Client: The target is a MarR-type helix-turn-helix protein from Hyphomicrobiales, possibly just one domain of it.

Target sequence: MIELLFFAYRDFVADPDRILAEYGFGRAHHRVLHFVDRHPGLTIAELLDILRITKQSLNRVLKELIEQGYIAQRTGTSDRRHRLLTCTPKGRQLAQRLAGVQGRRVRRALAEMGPSLREPASRFLLAMIEPEERAAVSRLIAGGEPTAEIPAGNGACP

Starting nanobody: QVQLVESGGGSVQAGGSLRLSCAASGNTSSLYDMGWFRQGPGKEREGVASIRTWNGYTYYTDSVKGRFTISQDNAKNTIYLQMNSLKPEDTAMYFCAGSKRSSFGWLEESGYIYWGRGTQVTVSS

The two are predicted to dock like this:
Amino acid sequence: MIELLFFAYRDFVADPDRILAEYGFGRAHHRVLHFVDRHPGLTIAELLDILRITKQSLNRVLKELIEQGYIAQRTGTSDRRHRLLTCTPKGRQLAQRLAGVQGRRVRRALAEMGPSLREPASRFLLAMIEPEERAAVSRLIAGGEPTAEIPAGNGACP
Amino acid sequence: QVQLVESGGGSVQAGGSLRLSCAASGNTSSLYDMGWFRQGPGKEREGVASIRTWNGYTYYTDSVKGRFTISQDNAKNTIYLQMNSLKPEDTAMYFCAGSKRSSFGWLEESGYIYWGRGTQVTVSS
């Protein structure tokens, strides 16, 4: 099981790495793009909570993404101290391309297992997350903007 | 999809306290932000307090800061508004609201798509 997780992760990230190389981007850029695209209006503090990286590391990646026109930053309407992050159309296009290649791998794997195993596979992944984090992670996942994935994704199959 | 039901409203004298509750039912796992809005006599509806369900981050309008506290119990799919040191100006119909995605301003009404019927709070001098 331990080594299966290693090899599965290796191949899961290799697909987007190939795309990211075209842009001179790494996995940190990908993660920031992914969550900002999924959750327009995230603050830097919220991104740090999700990514569990240093503020210095996030600021470097974020500066590059803003300067190259993938992410925009604006002041919150209710509190001008909050800097709210969104993807530009260019950033959304790249985030969706990256999500697309990863989504195809996941869908192919689930198709090999059969549709009845989607929920057990999700339960296994959730059980790998720290118990105290599971509720927050589940709500974060459920509450995001739709990605550029196949339309019949979550439970749309009856 | 999501039903929101407020409770805990009533009448109280100035300086008193009330605790509002909002129970959510249906597809509650999709609730991203939840909040309280109020509409006083002859006034427009305004945001009071909001909470982001996944991280617990809260936001308050200036007029209630330090007096009101929003909190959540995700196991019960319920948010609360503890209202202390109530003033006659707090008299309003209080509405629970929820969003499917980031409300993008926390207290802006346009960011919320699920609404309760409201519960009346009356503060007498």

Where is the site?

Consultant: It spans target His39 to Ile50, the strands and loop from Arg74 to Thr86, and the stretch around Arg139 to Pro146. Numbering is sequential along each chain, not an antibody scheme. Every structure and binding outcome here is a computed prediction, not a measurement.

Client: The first step puts phenylalanine in place of binder Trp106 and aspartate in place of Glu108.

Consultant: It scores below the parent sequence. Trp106 packs against target Leu84, while Glu108 only grazes target Thr77. The variant has no reliable pose, but the smaller ring may cover that leucine less well.

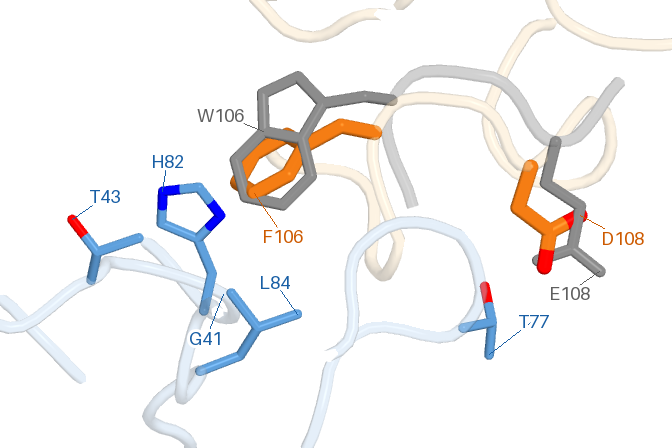
Phe106 and Asp108 with target Thr77 and Leu84; old side chains are gray, new ones orange and target residues blue. In every panel, a dashed line is a polar contact in that particular model; some don't hold up in repeat predictions, and the text doesn't count them.

Client: Serine in place of Tyr32, and asparagine in place of Tyr59?

Consultant: A large predicted loss. Tyr32 hydrogen-bonds to target His39, and Tyr59 lies against target Ser78, Asp79 and His82. Small polar replacements probably sacrifice packing, though their placement is uncertain.

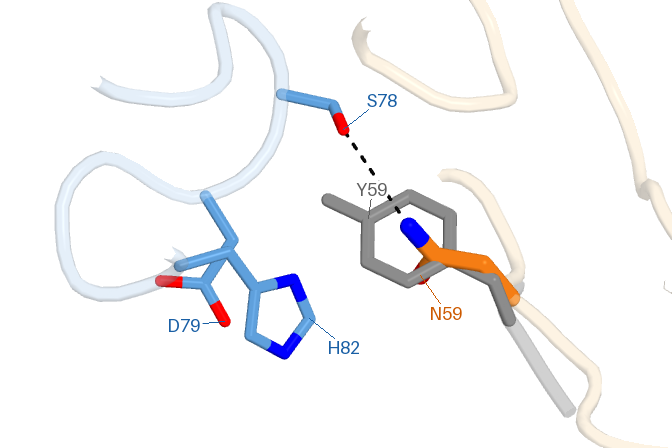
Asparagine in place of Tyr59, with target Ser78, Asp79 and His82.

Client: Glutamate in place of Tyr57, arginine in place of Tyr59, and isoleucine in place of Phe104?

Consultant: Predicted affinity falls sharply. Tyr57 has no steady contact, but Tyr59 does, and Phe104 rests on target Pro40, Gly41, Arg74 and Thr86. With no trustworthy pose, the new charges and altered shape all remain suspects.

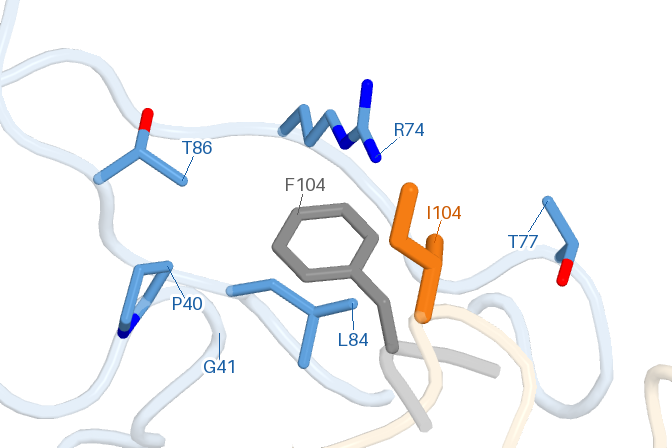
Isoleucine in place of Phe104, overlaid on the earlier pose, with target Pro40, Arg74 and Thr86.

Client: Glycine in place of Ser29, isoleucine in place of Leu31, and leucine in place of Arg101?

Consultant: This scores far below the parent sequence. Ser29 and Leu31 make little or no contact, whereas Arg101 forms a salt bridge with target Glu145. Leucine cannot, which may matter, although the variant's docking is unresolved.

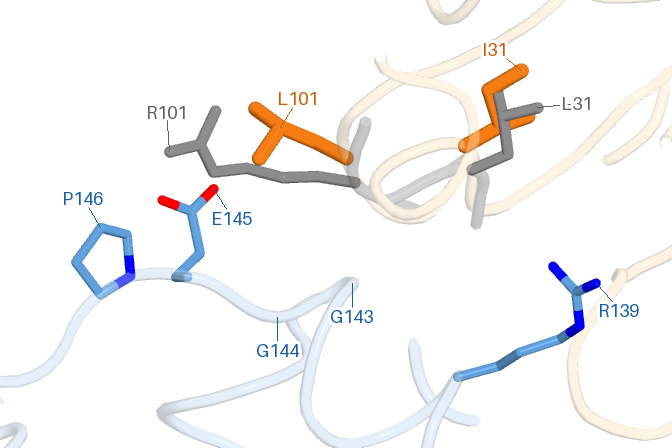
Leu101 and Ile31 with target Arg139, Glu145 and Pro146.

Client: Threonine in place of Lys100, and methionine in place of Phe104?

Consultant: Predicted affinity rises, and both changes carry forward. Lys100 only brushes target Gly143, but Thr100 makes a backbone-to-backbone hydrogen bond with target Gly144. Met104 packs less widely than phenylalanine, against target Gly41. The loop may sit better, though neither change is isolated.

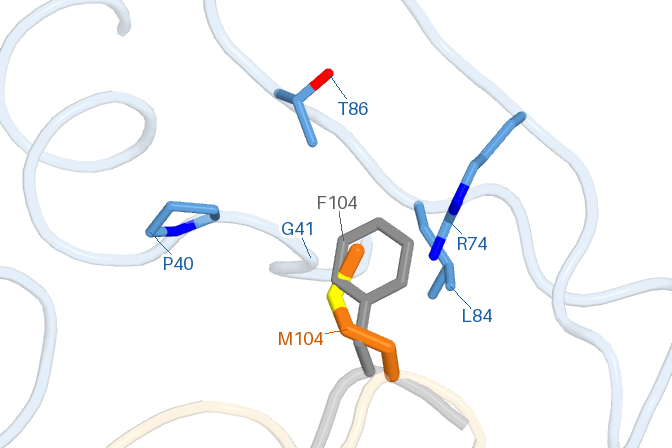
Methionine in place of Phe104, with target Pro40, Gly41 and Thr86.

Client: Tyrosine in place of Glu108?

Consultant: Expect a weaker binder. Glutamate only skims target Thr77 and Ser78, and tyrosine yields no dependable pose, so contacts don't explain it.

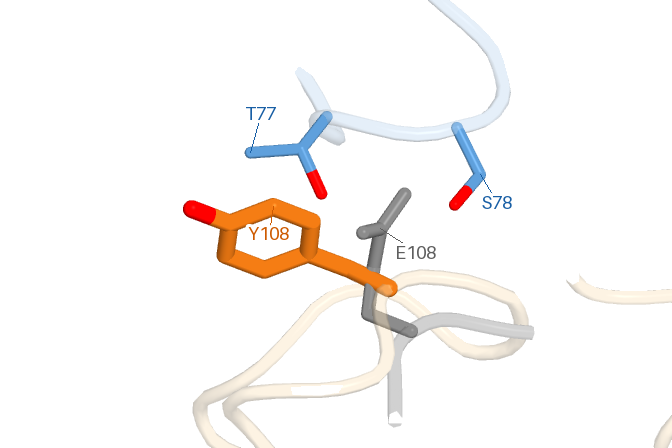
Tyrosine in place of Glu108, with target Thr77 and Ser78.

Client: Methionine in place of Leu31, isoleucine in place of Tyr32, and histidine in place of Ser102?

Consultant: It scores about level, so the parent sequence stays. Position 31 remains peripheral. Ile32 keeps target Gly143 but loses target His39, while His102 packs on that histidine and target Gly41 and Leu42, which serine hardly reaches. These shifts may cancel.

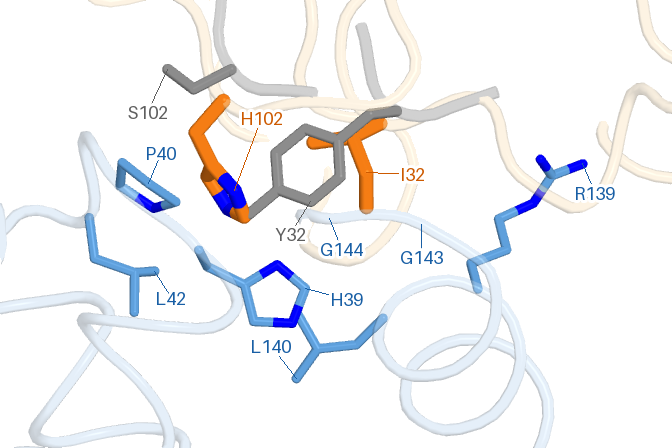
Ile32 and His102 with target His39, Leu42 and Gly143.

Client: Phenylalanine in place of Leu31, histidine in place of Tyr32, and alanine in place of Gly105?

Consultant: A predicted loss. His32 trades the hydrogen bond to target His39 for bonds to the target backbone at Leu140 and Gly143. Positions 31 and 105 lose their faint contacts, and binder Asn74 loses its bond to target Arg139. The new bonds apparently don't compensate.

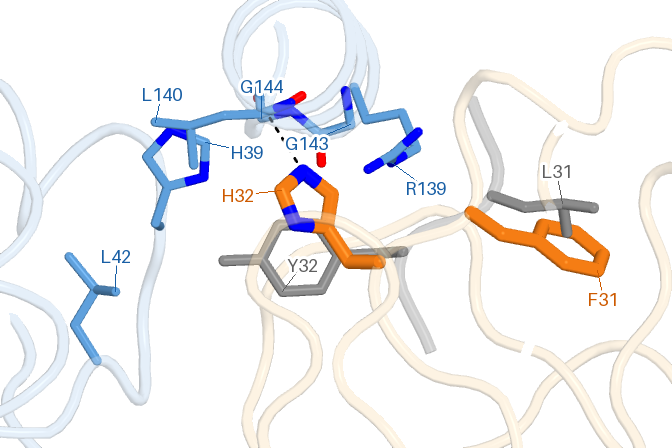
His32 and Phe31 with target His39, Leu140 and Gly143.

Client: Leucine in place of Thr53, and valine in place of Ile113?

Consultant: This scores above the parent sequence and replaces it. Like threonine, Leu53 packs on target Arg139, whose hydrocarbon stem may suit leucine better. That arginine releases binder Asn74 and bonds to binder Leu31's backbone. Position 113 makes no steady contact either way, but could contribute indirectly.

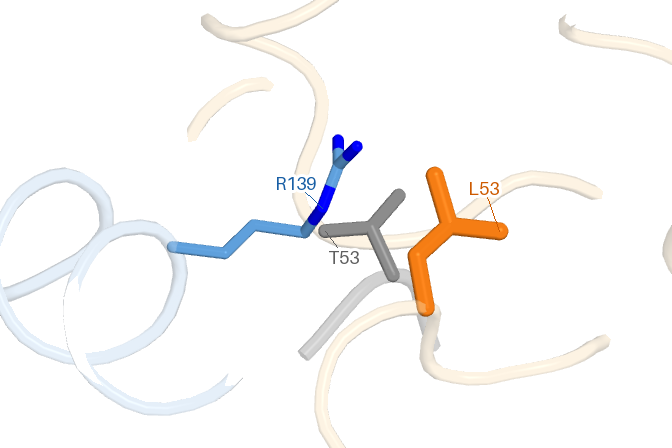
Leucine in place of Thr53, with target Arg139.

Client: Phenylalanine in place of Tyr32, and leucine in place of Tyr59?

Consultant: Predicted affinity holds steady, and neither is kept. Phe32 loses the bond to target His39, which binder Ser102 picks up, but still packs on target Leu140 and Gly143. Leu59 retains target Asp79 and His82. Packing seems more important than these hydroxyls.

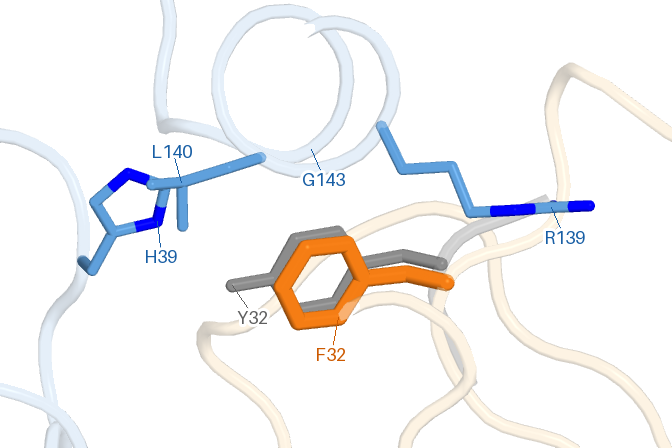
Phenylalanine in place of Tyr32, with target His39, Leu140 and Gly143.

Client: Isoleucine in place of Arg52, and threonine in place of Tyr57?

Consultant: The variant is expected to be a much weaker binder. Arg52 forms a salt bridge with target Glu46; Tyr57 now packs on target Ala45 and Glu46 and hydrogen-bonds to target Asp49. No credible pose emerges, but both replacements look too short for this acidic helix, and isoleucine lacks the charge.

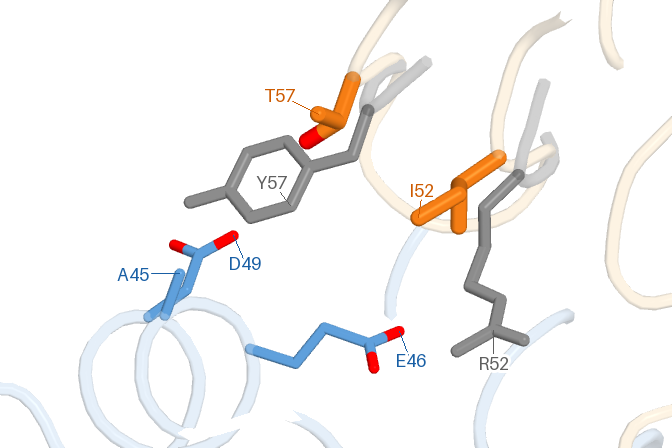
Thr57 and Ile52 with target Ala45, Glu46 and Asp49.

Client: Phenylalanine in place of Tyr59, and threonine in place of Arg101?

Consultant: Predicted affinity falls. Phe59 keeps target His82 but loses Asp79. Thr101 scarcely reaches the stretch around target Glu145 and Pro146 that arginine lies along, so reach may matter.

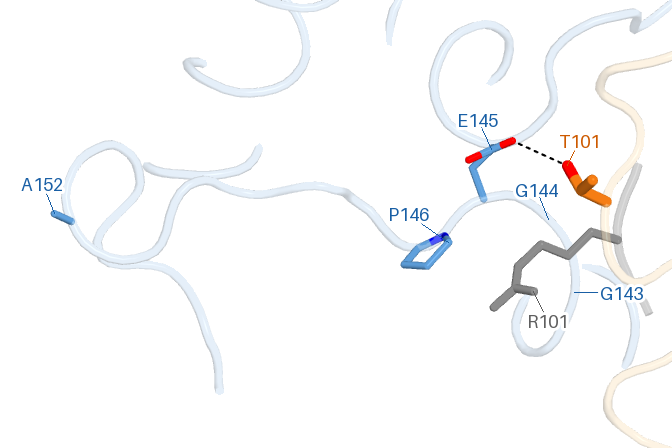
Threonine in place of Arg101, with target Glu145 and Pro146.

Client: Aspartate in place of Ser29?

Consultant: No predicted difference to speak of, and serine stays. Both merely graze target Arg139; the added negative charge forms no salt bridge.

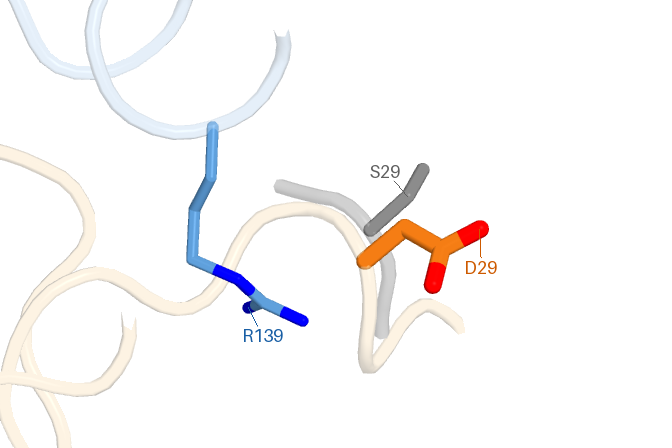
Aspartate in place of Ser29, with target Arg139.

Client: Aspartate in place of Gly111?

Consultant: It scores below the parent sequence. Neither residue has steady target contact, yet binder Arg101 leaves target Pro146 and binder Leu107 leaves target Ser78. Losing glycine's flexibility may reshape CDR3.

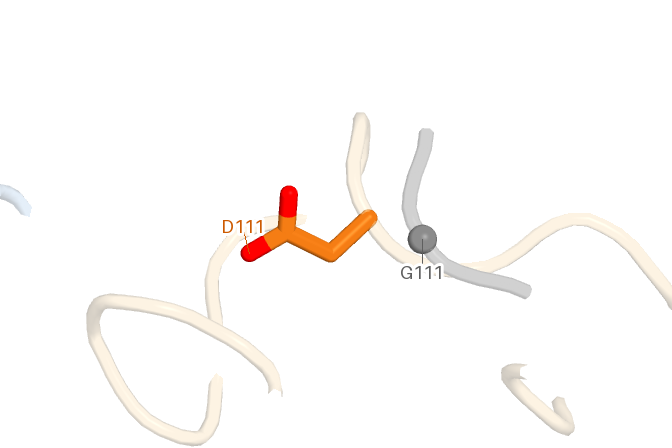
Aspartate in place of Gly111, with no target residue close enough to draw.

Client: Arginine in place of Ser102, and glycine in place of Ser103?

Consultant: A steep predicted loss. Ser102 hydrogen-bonds to target Pro40's backbone, and Ser103 sits loosely beside it. Arginine might clash or glycine loosen the loop, but the pose is too uncertain to tell.

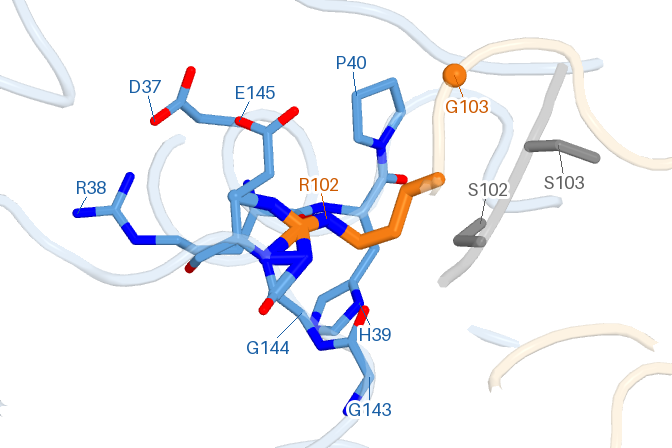
Arg102 and Gly103 with target Arg38, His39 and Pro40.

Client: Serine in place of Asp33, serine in place of Asn55, and phenylalanine in place of Tyr112?

Consultant: A predicted gain, and all carry forward. Ser55 keeps asparagine's hydrogen bond to target Glu46 and adds packing, while binder Arg52 gains a bond to target Gly41's backbone. The shorter side chain may allow a closer fit. Positions 33 and 112 stay off the interface, though indirect effects are possible.

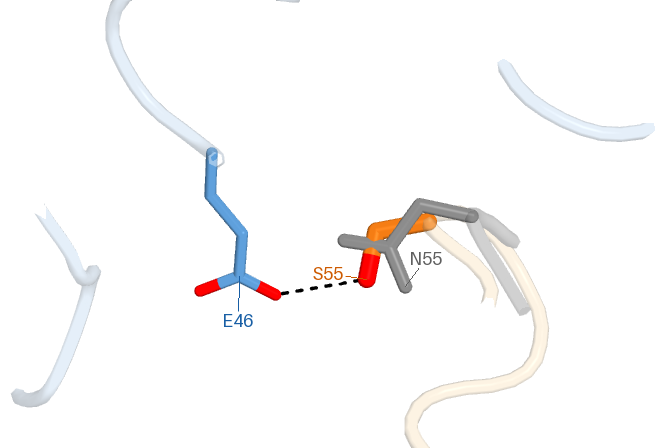
Serine in place of Asn55, with target Glu46.

Client: Arginine in place of Ser99?

Consultant: Predicted affinity rises, and arginine is kept. Neither residue contacts the target steadily, and binder Trp106 loses its packing on target Thr43, Glu46 and Leu84. Contacts don't account for this gain.

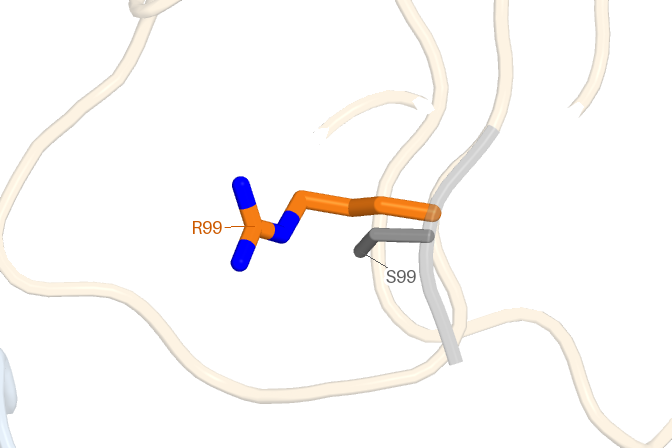
Arginine in place of Ser99, with no target residue close enough to draw.

Client: Which design is best overall?

Consultant: That last one, which scores far above the start and has a confidently predicted interface. It carries Ser33, Leu53, Ser55, Arg99, Thr100, Met104, Phe112 and Val113.

Final sequence: QVQLVESGGGSVQAGGSLRLSCAASGNTSSLYSMGWFRQGPGKEREGVASIRLWSGYTYYTDSVKGRFTISQDNAKNTIYLQMNSLKPEDTAMYFCAGRTRSSMGWLEESGFVYWGRGTQVTVSS

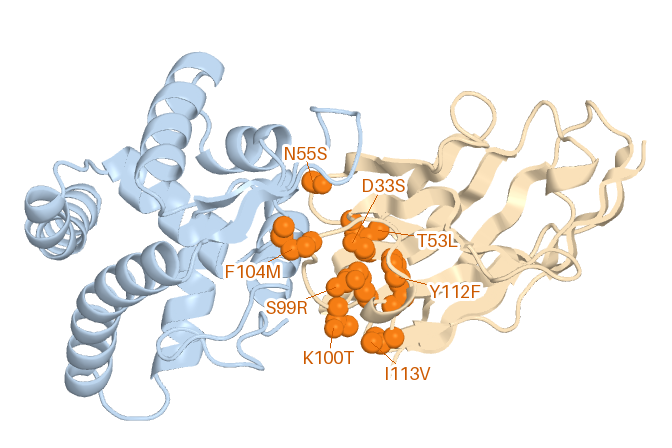
The final complex, target pale blue and binder pale orange, with side chains that differ from the start as orange spheres.

Client: What does this target want?

Consultant: The predictions favor binder Arg52, Ser55 and Tyr57 offering positive charge and hydrogen bonds to target Glu46 and Asp49. Binder Trp54 covers target Leu42, Ile50 and Leu140, and Leu53 lies on target Arg139. Binder positions 32 and 59 seem to need sizeable side chains that pack. In CDR3, the predictions favor a long Arg101 by target Pro146, backbone bonds from Ser102 and Ser103, and flexible, hydrophobic Met104 against target Pro40 and the strands at Arg74 and Leu84 to Thr86.

Much of this rests on combined changes, but the predictions argue against small polar residues at binder 32 and 59, shortening 52, 57 or 101, and pairing Arg102 with Gly103. Even on their own, tyrosine at binder 108 and aspartate at 111 lower predicted affinity.